Interviewer: The target is a DUF4145 domain-containing protein from Eubacteriales, possibly a single domain of it: MTHYLDRIWLYSEFYGEHLRISVQLHEDGNSYAAFLLLFNILELLCKSLKESDDGNVVSDIKWMLDNALITPEEEAFLNGQDGIRKIRNIMTHRNLYEYCFEDDGIVYSFANSETWDIAYANYAPHIIEIMYNAIVNKG

The starting binder is an antibody Fv, numbered sequentially along each chain: VH: EVQLVESGGGLIQPGGSLRLSCAASGLTSSSDAVHWVRQAPGKGLEWVSVLFYEDRKSYADSVKGRFTISRNNSKNTLYLQMNSLRAEDTAIYYCARQKIDYIDSWGQGTLVTVSS VL: DIQMTQSPSSVSASVGDRVTITCRASQGASNYLAWYQQKPGKAPQLLIYANKKLASGVPPRFSGSGSGTDFTLTITSLQPEDFASYYCQQDGPSPPLTFGGGTKVEIK

Backbone model:
Amino acid sequence: MTHYLDRIWLYSEFYGEHLRISVQLHEDGNSYAAFLLLFNILELLCKSLKESDDGNVVSDIKWMLDNALITPEEEAFLNGQDGIRKIRNIMTHRNLYEYCFEDDGIVYSFANSETWDIAYANYAPHIIEIMYNAIVNKG
Amino acid sequence: EVQLVESGGGLIQPGGSLRLSCAASGLTSSSDAVHWVRQAPGKGLEWVSVLFYEDRKSYADSVKGRFTISRNNSKNTLYLQMNSLRAEDTAIYYCARQKIDYIDSWGQGTLVTVSS
Amino acid sequence: DIQMTQSPSSVSASVGDRVTITCRASQGASNYLAWYQQKPGKAPQLLIYANKKLASGVPPRFSGSGSGTDFTLTITSLQPEDFASYYCQQDGPSPPLTFGGGTKVEIK
Repeated sequence: MTHYLDRIWLYSEFYGEHLRISVQLHEDGNSYAAFLLLFNILELLCKSLKESDDGNVVSDIKWMLDNALITPEEEAFLNGQDGIRKIRNIMTHRNLYEYCFEDDGIVYSFANSETWDIAYANYAPHIIEIMYNAIVNKG
Repeated sequence: EVQLVESGGGLIQPGGSLRLSCAASGLTSSSDAVHWVRQAPGKGLEWVSVLFYEDRKSYADSVKGRFTISRNNSKNTLYLQMNSLRAEDTAIYYCARQKIDYIDSWGQGTLVTVSS
Repeated sequence: DIQMTQSPSSVSASVGDRVTITCRASQGASNYLAWYQQKPGKAPQLLIYANKKLASGVPPRFSGSGSGTDFTLTITSLQPEDFASYYCQQDGPSPPLTFGGGTKVEIK
């Protein structure tokens, strides 16, 4: 993950710096906050690569696929209803007490802070890798 | 936009010291990763050293302990201090700016000749 | 440490020929390769980045392909100005930059 963070930093000191802050928040046990920052940086990166404020994050990620910045598998990972998009929706629109994360057969409530630690560890490295891939392919 | 100009090359005897400079213009960030890459006469490109964000440095094994990379924080200038020079250090030395994962700008090079 | 094996080391070809240069990484460190062209007496210049993207001003007779550990640069119709040396490069954490040994293209 450090390799990708450093290359994102070479693209933008602001994005690189704040992604490092997201990782630090996670390492300090503040993974809900770490996730919020991670998603916000993803949205800002999409706008920066697109060079337009039009659209939402779902359409911007689709734009990245349409412009060959990411693969179909990467777009599905970010936009799929069963993955990262679901977590974003839970964070902003849902009763946390009614939602769970399952990892290795164990079920964790999103109302528990430890759940966010596990979810961040499972998803954040690939999100950051996709951001790196998009930057490289943008050129 | 980005221009890199090396200077400080010349003829030096084995065991001598020399300092190369890389003047950069058109850089918009003080945090760019800049490398030294050398090319011996008739040979390929050989990575020598990098100065990276937060003053992180790395060196090729062939130059560790003899070469020191540094930067003037208030100027867009990179230095390579070369000590205990050997005949095999004879090369054209380029500075090169890394963008993401490739080099997008090369200087013209400065020749270092280590000979008696 | 990752090593880049580039072949051939040299090739003599006629104008209009198709030239293929290969680069092989000893292990995967990055999915992305860059190619540089160096004309005699000049500094290297970026030719291709991200495996297949042409740098600004590079003519379409140049193309790059490959992924993982095996990569190819192709010149589909060699021109007199393509007489140069070509280098592949990978950005790895150990060492930070790794260059292939180079390929010298000579026009007969």

Where do they meet?

Designer: The site is mostly helical. One part includes target H3, D6, R7, W9, L10, E13 and R20, and the other runs from Y132 to the loop residue G139. VH covers W9 and L10 and reaches I135 and V136, while VL meets R7 and the C-terminal stretch. All structures and outcomes here are computed predictions, with nothing measured.

Interviewer: Each candidate is compared with the parent, the best design so far. Take VH R56→Y, in CDR-H2. The arginine forms a salt bridge with target D6 but also lies near the like charge of R20.

Designer: The mutation is predicted to be neutral, so the parent stays. Tyrosine finds no steady contact, and the bridge from VH E54 to target R20 disappears. Meanwhile VH F52 gains contact with target W9, and the VH I100 backbone hydrogen-bonds to R7. These gains may offset the losses.

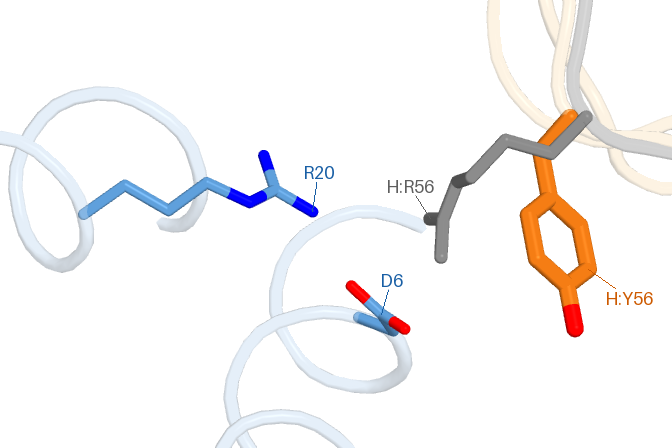
VH R56→Y near target D6 and R20, with the old side chain gray, the new one orange and target residues blue. Only one of the repeated predictions is pictured each time, with dashes for its possible hydrogen bonds; the description keeps to bonds found in a majority of the models.

Interviewer: What about VL D91→Y? This CDR-L3 aspartate pairs with target R7.

Designer: The calculation strongly disfavors it and cannot place the antibody with confidence. Tyrosine removes the negative charge and adds a large ring, so a lost salt bridge and crowding are both plausible causes.

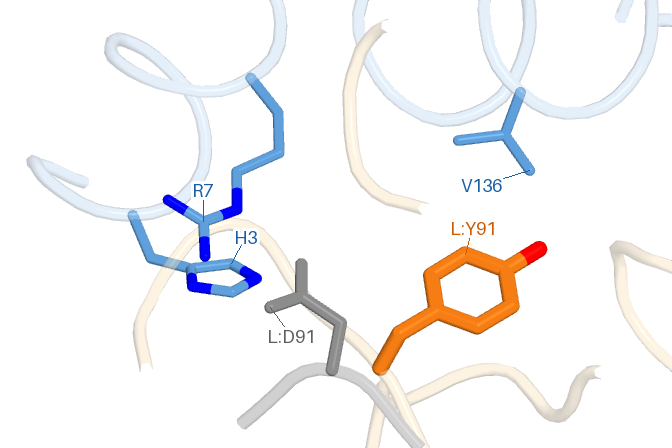
VL D91→Y laid onto the parent's pose, with target H3, R7 and V136.

Interviewer: VH Y53, in CDR-H2, lies against target W9 and R20. How does Y53→F fare?

Designer: Predicted affinity increases, and this candidate becomes the parent. Phenylalanine keeps W9 and now touches D6 and L10 in place of R20. Without a hydroxyl that needs water or a polar partner, the ring can probably settle closer to the hydrophobic W9 and L10 surface.

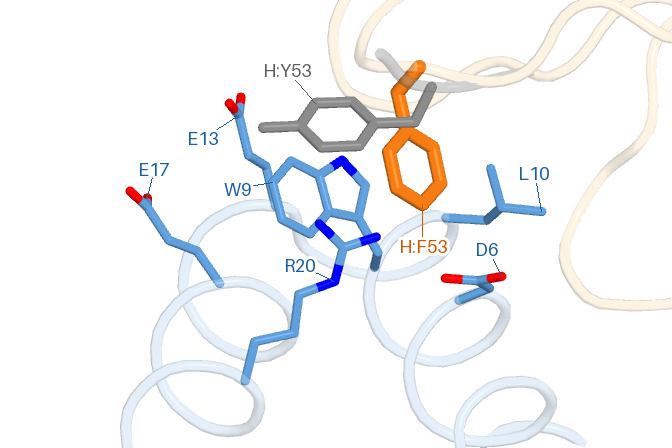
VH Y53→F among target D6, W9, L10 and R20.

Interviewer: Next door is VH F52→W. The phenylalanine rests on target R7 and L10.

Designer: That is favored by the calculation, so the parent now carries VH F52→W/Y53→F. Tryptophan retains R7 and L10 and extends to D6. Its broader ring likely covers more of the helix, and its electron-rich face is a reasonable neighbor for arginine.

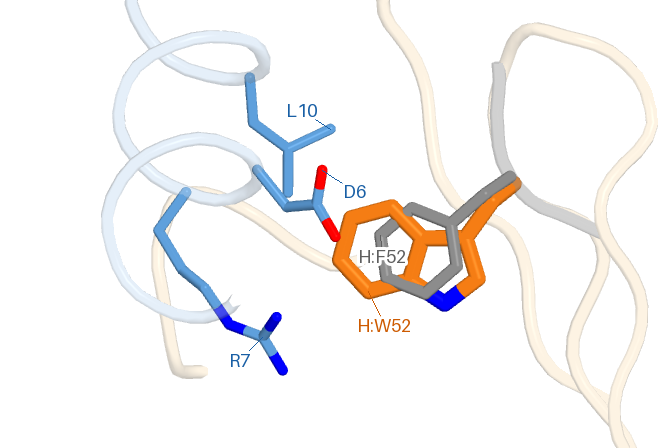
VH F52→W beside target D6, R7 and L10.

Interviewer: With VH F53 contacting target D6, W9 and L10, what does F53→L do?

Designer: It is predicted to weaken binding substantially. Leucine touches only W9. The backbone hydrogen bond from VH S30 to target W9 goes too, as does the bridge from VH E54 to R20. Taken with the tyrosine result, this suggests that the position wants a flat, nonpolar ring, and that hydrophobicity alone is insufficient.

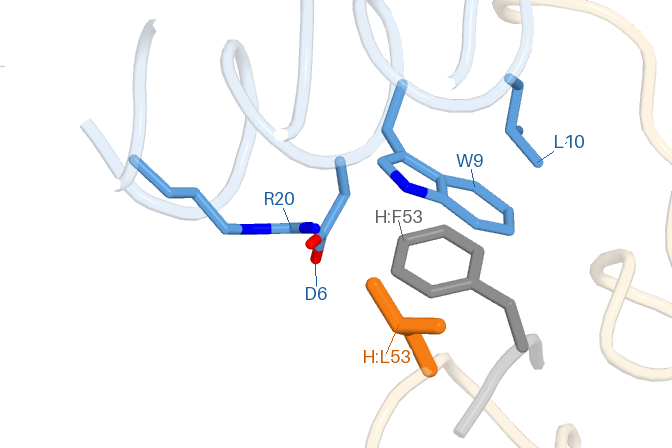
VH F53→L with target D6, W9, L10 and R20.

Interviewer: In CDR-H1, VH S31 only grazes target W9, L10 and E13 in the current parent. How about S31→Y?

Designer: This candidate is far inferior by the score, and no reliable binding geometry emerges. A light contact need not mean spare room. The loop may run too close to the helix to accommodate a tyrosine.

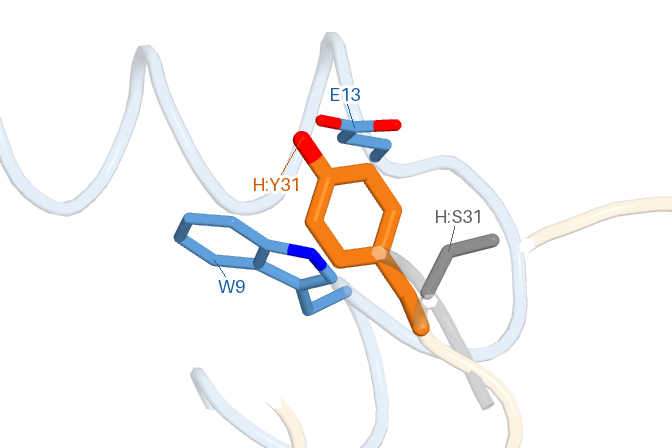
VH S31→Y superimposed on the parent's pose, with target W9 and E13.

Interviewer: VH R56→E reverses the charge of the residue bridging target D6 and sitting near R20. What happens?

Designer: Predicted affinity decreases sharply, leaving the antibody's placement uncertain. Tyrosine is tolerated here in the starting design, so losing the arginine is unlikely to be the whole explanation. More likely, a negative charge facing D6 is repelled, outweighing any attraction to R20.

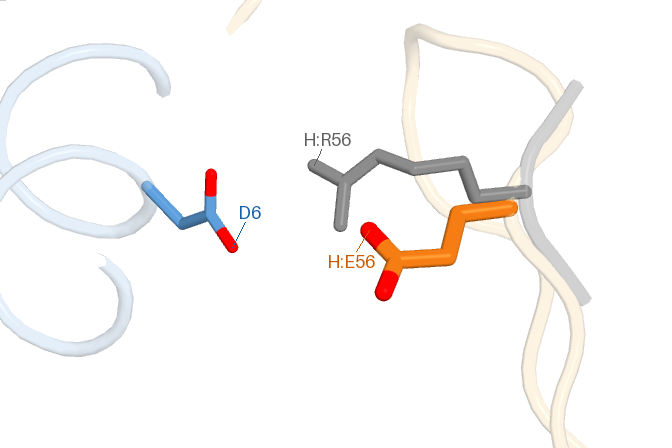
VH R56→E set onto the parent's pose, next to target D6.

Interviewer: VH I100, in CDR-H3, nestles against target I135 and V136. What comes of I100→E?

Designer: It is predicted to be highly deleterious, with no dependable model of the complex. Isoleucine matches those nonpolar neighbors. Glutamate would presumably have to shed water to sit between them, a cost that nearby R7 does not appear to repay.

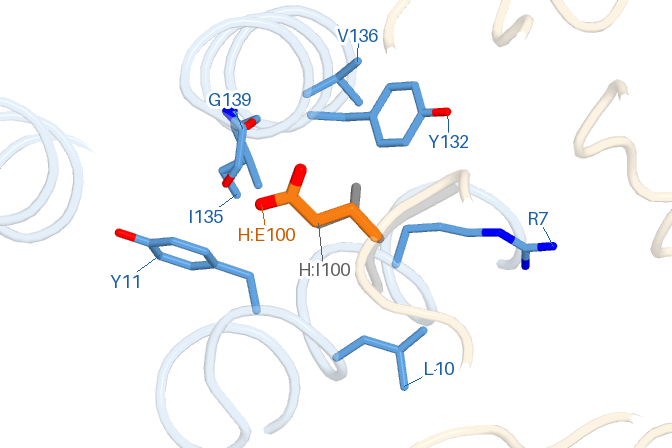
VH I100→E overlaid on the parent's pose, with target residues including R7, L10, I135 and V136.

Interviewer: And VH D101→Y? In this parent the aspartate touches target V136.

Designer: The score is essentially unchanged, and the parent stands. Tyrosine touches V136 as well. With such different side chains making the same contact, neither charge nor size seems decisive here.

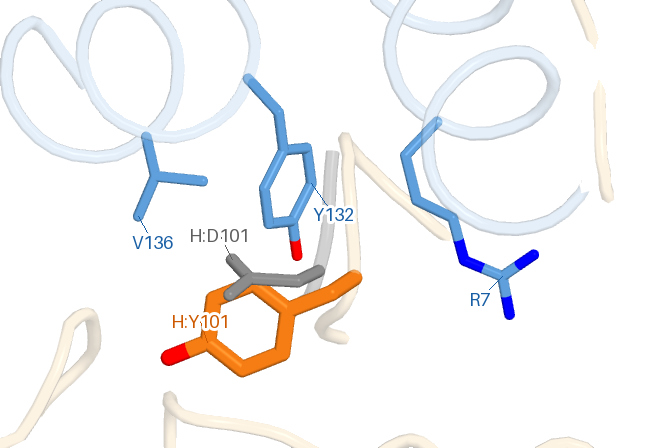
VH D101→Y near target R7, Y132 and V136.

Interviewer: Back in CDR-H2, VH E54 makes a salt bridge with target R20. Consider E54→W.

Designer: The calculation disfavors it. Tryptophan does lie against W9 and R20, but the bridge is gone, along with the VH S30 backbone bond to target W9. The added packing apparently fails to make up for those polar interactions.

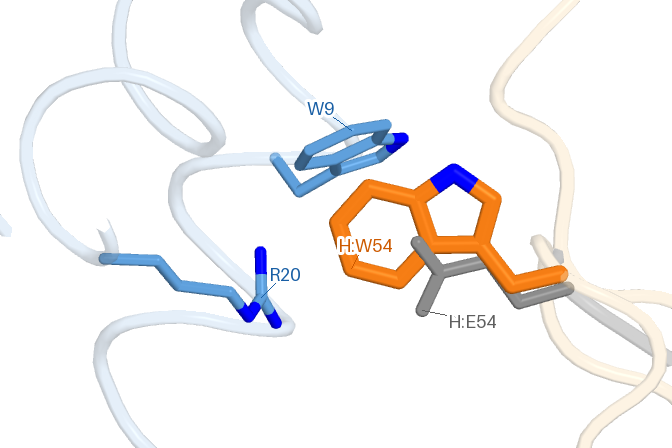
VH E54→W with target W9 and R20.

Interviewer: What does VH S31→I give, at the serine that brushes target W9, L10 and E13?

Designer: Binding is predicted to weaken. Isoleucine holds no lasting contact, VH S30 loses its hydrogen bonds to target W9 and E13, and VH F53 leaves L10. VH D32 picks up W9, but VH E54 ends up near the like charge of target E17. As with tyrosine, extra bulk seems to disturb how the loop sits.

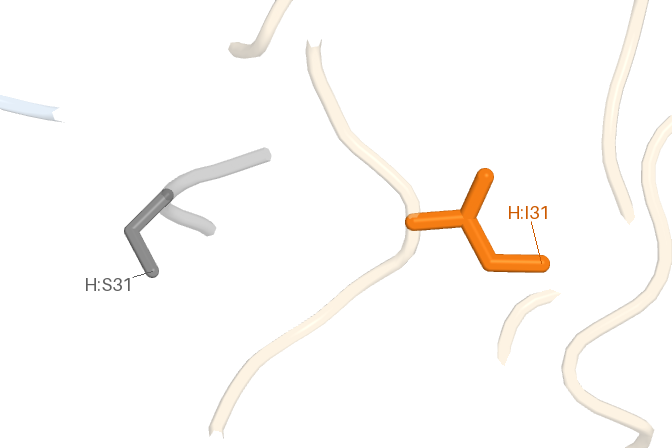
VH S31→I with the parent laid onto the new pose, where no target residue is near enough to draw.

Interviewer: VH A33, also in CDR-H1, sits against target L10. How is A33→V rated?

Designer: It is inferior by the score. Valine keeps L10, while VH S31 gains contact with target W9 and VL P93 with H3. However, VH S30 again loses its bonds to W9 and E13. The branched side chain may nudge the loop out of position.

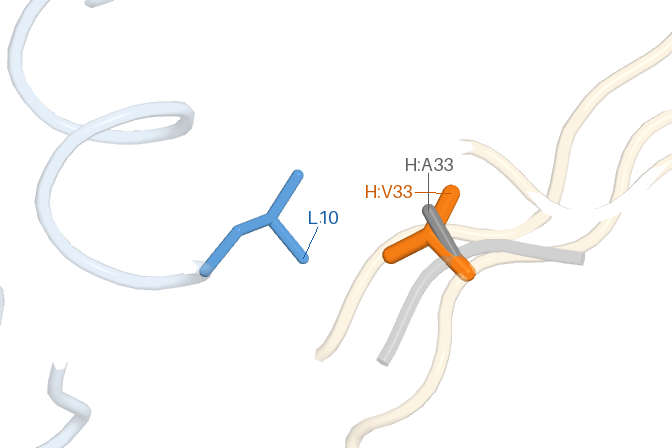
VH A33→V against target L10.

Interviewer: Then there is VH K99→S, in CDR-H3. The lysine makes only glancing contact with target G139.

Designer: The predicted loss of affinity is large. Serine has no stable target contact, and the VH S30 bonds to target W9 and E13 vanish. The lysine's slight contact does not explain so big an effect. It might support the loop's shape, but that is conjecture.

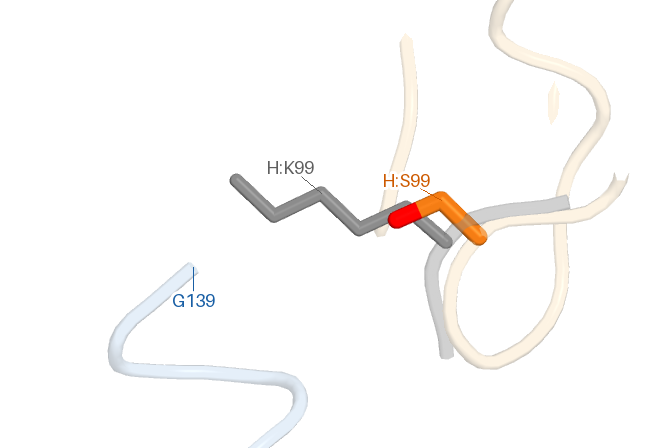
VH K99→S near target G139.

Interviewer: VL D91→E lengthens the acid that pairs with target R7. What is the result?

Designer: The mutation is predicted to be deleterious, though less so than tyrosine. Glutamate preserves the salt bridge, yet VH D101 loses contact with target V136. The extra methylene probably shifts the surrounding fit, so length seems to matter as well as charge.

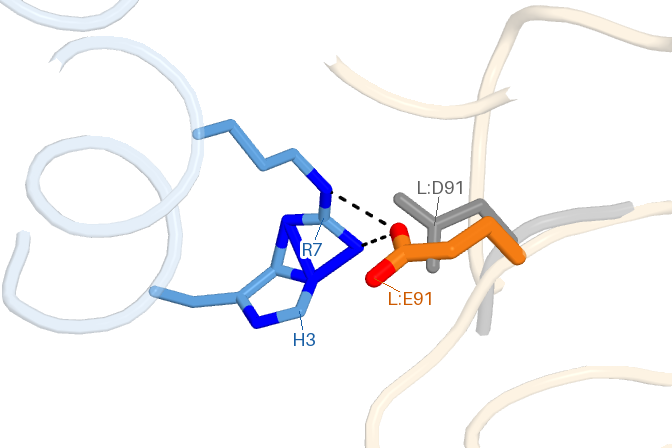
VL D91→E with target H3 and R7.

Interviewer: In CDR-L2, VL K53 leans on target N137 and hydrogen-bonds to its backbone. What about K53→L?

Designer: The calculation is indifferent, and the lysine stays. Leucine keeps the packing against N137 without the hydrogen bond. That bond may be worth little because water can satisfy the same groups.

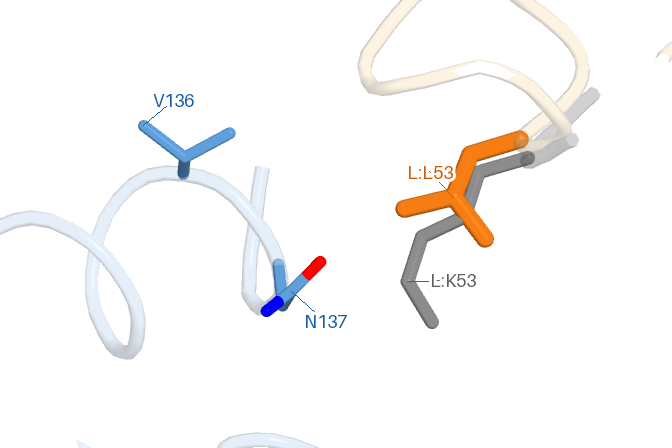
VL K53→L beside target V136 and N137.

Interviewer: VL G92, in CDR-L3, scarcely reaches target H3. How does G92→L compare?

Designer: It is predicted to be neutral and is not carried forward. Leucine makes no consistent target contact, although VH S31 now meets target E13. The added side chain appears to have nothing to grip.

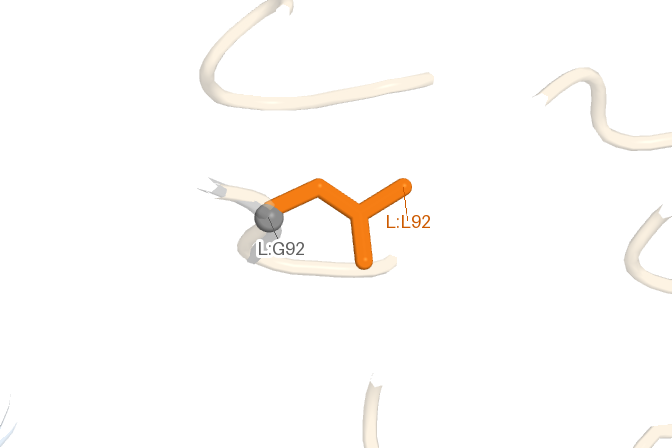
VL G92→L, with no target residue close enough to be shown.

Interviewer: Which design comes out best overall?

Designer: The one carrying VH F52→W/Y53→F, with VL unchanged. It is far superior to the start by the score, although its predicted interface is only moderately confident. Its sequence is: VH: EVQLVESGGGLIQPGGSLRLSCAASGLTSSSDAVHWVRQAPGKGLEWVSVLWFEDRKSYADSVKGRFTISRNNSKNTLYLQMNSLRAEDTAIYYCARQKIDYIDSWGQGTLVTVSS VL: DIQMTQSPSSVSASVGDRVTITCRASQGASNYLAWYQQKPGKAPQLLIYANKKLASGVPPRFSGSGSGTDFTLTITSLQPEDFASYYCQQDGPSPPLTFGGGTKVEIK

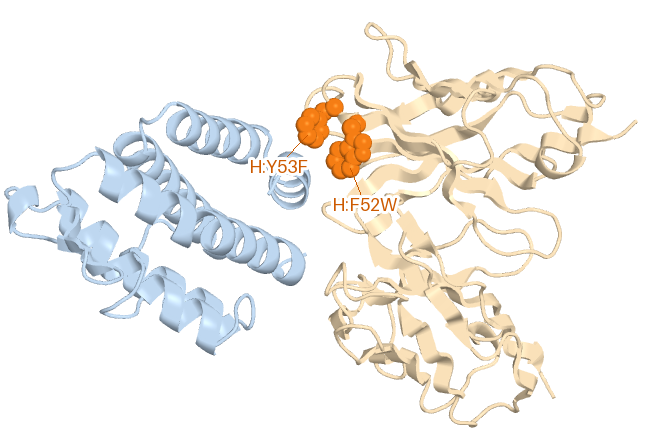
The final complex, with the target pale blue, the binder pale orange and the side chains that differ from the start as orange spheres.

Interviewer: So what does this target want from a binder?

Designer: The predictions favor aromatic cover over target D6, R7, W9 and L10, from tryptophan at VH 52 and phenylalanine at VH 53. They favor nonpolar isoleucine at VH 100 against target I135 and V136, a short acid at VL 91 for R7, and glutamate at VH 54 for R20. Small residues at VH 31 and 33 seem to let VH S30 bond to target W9 and E13. VH K99 is worth keeping, for reasons that remain unclear. VL Y32 on target Y132, N133 and V136, VL Y49 on G139 and VH Q98 on L10 complete the modelled interface but are untested.

The calculations argue against bulk at VH 31 and 33, leucine at VH 53, acids at VH 56 and 100, and trading the acids at VH 54 or VL 91 for rings. VH 101, VL 53 and VL 92 tolerate the replacements tried, with no predicted gain.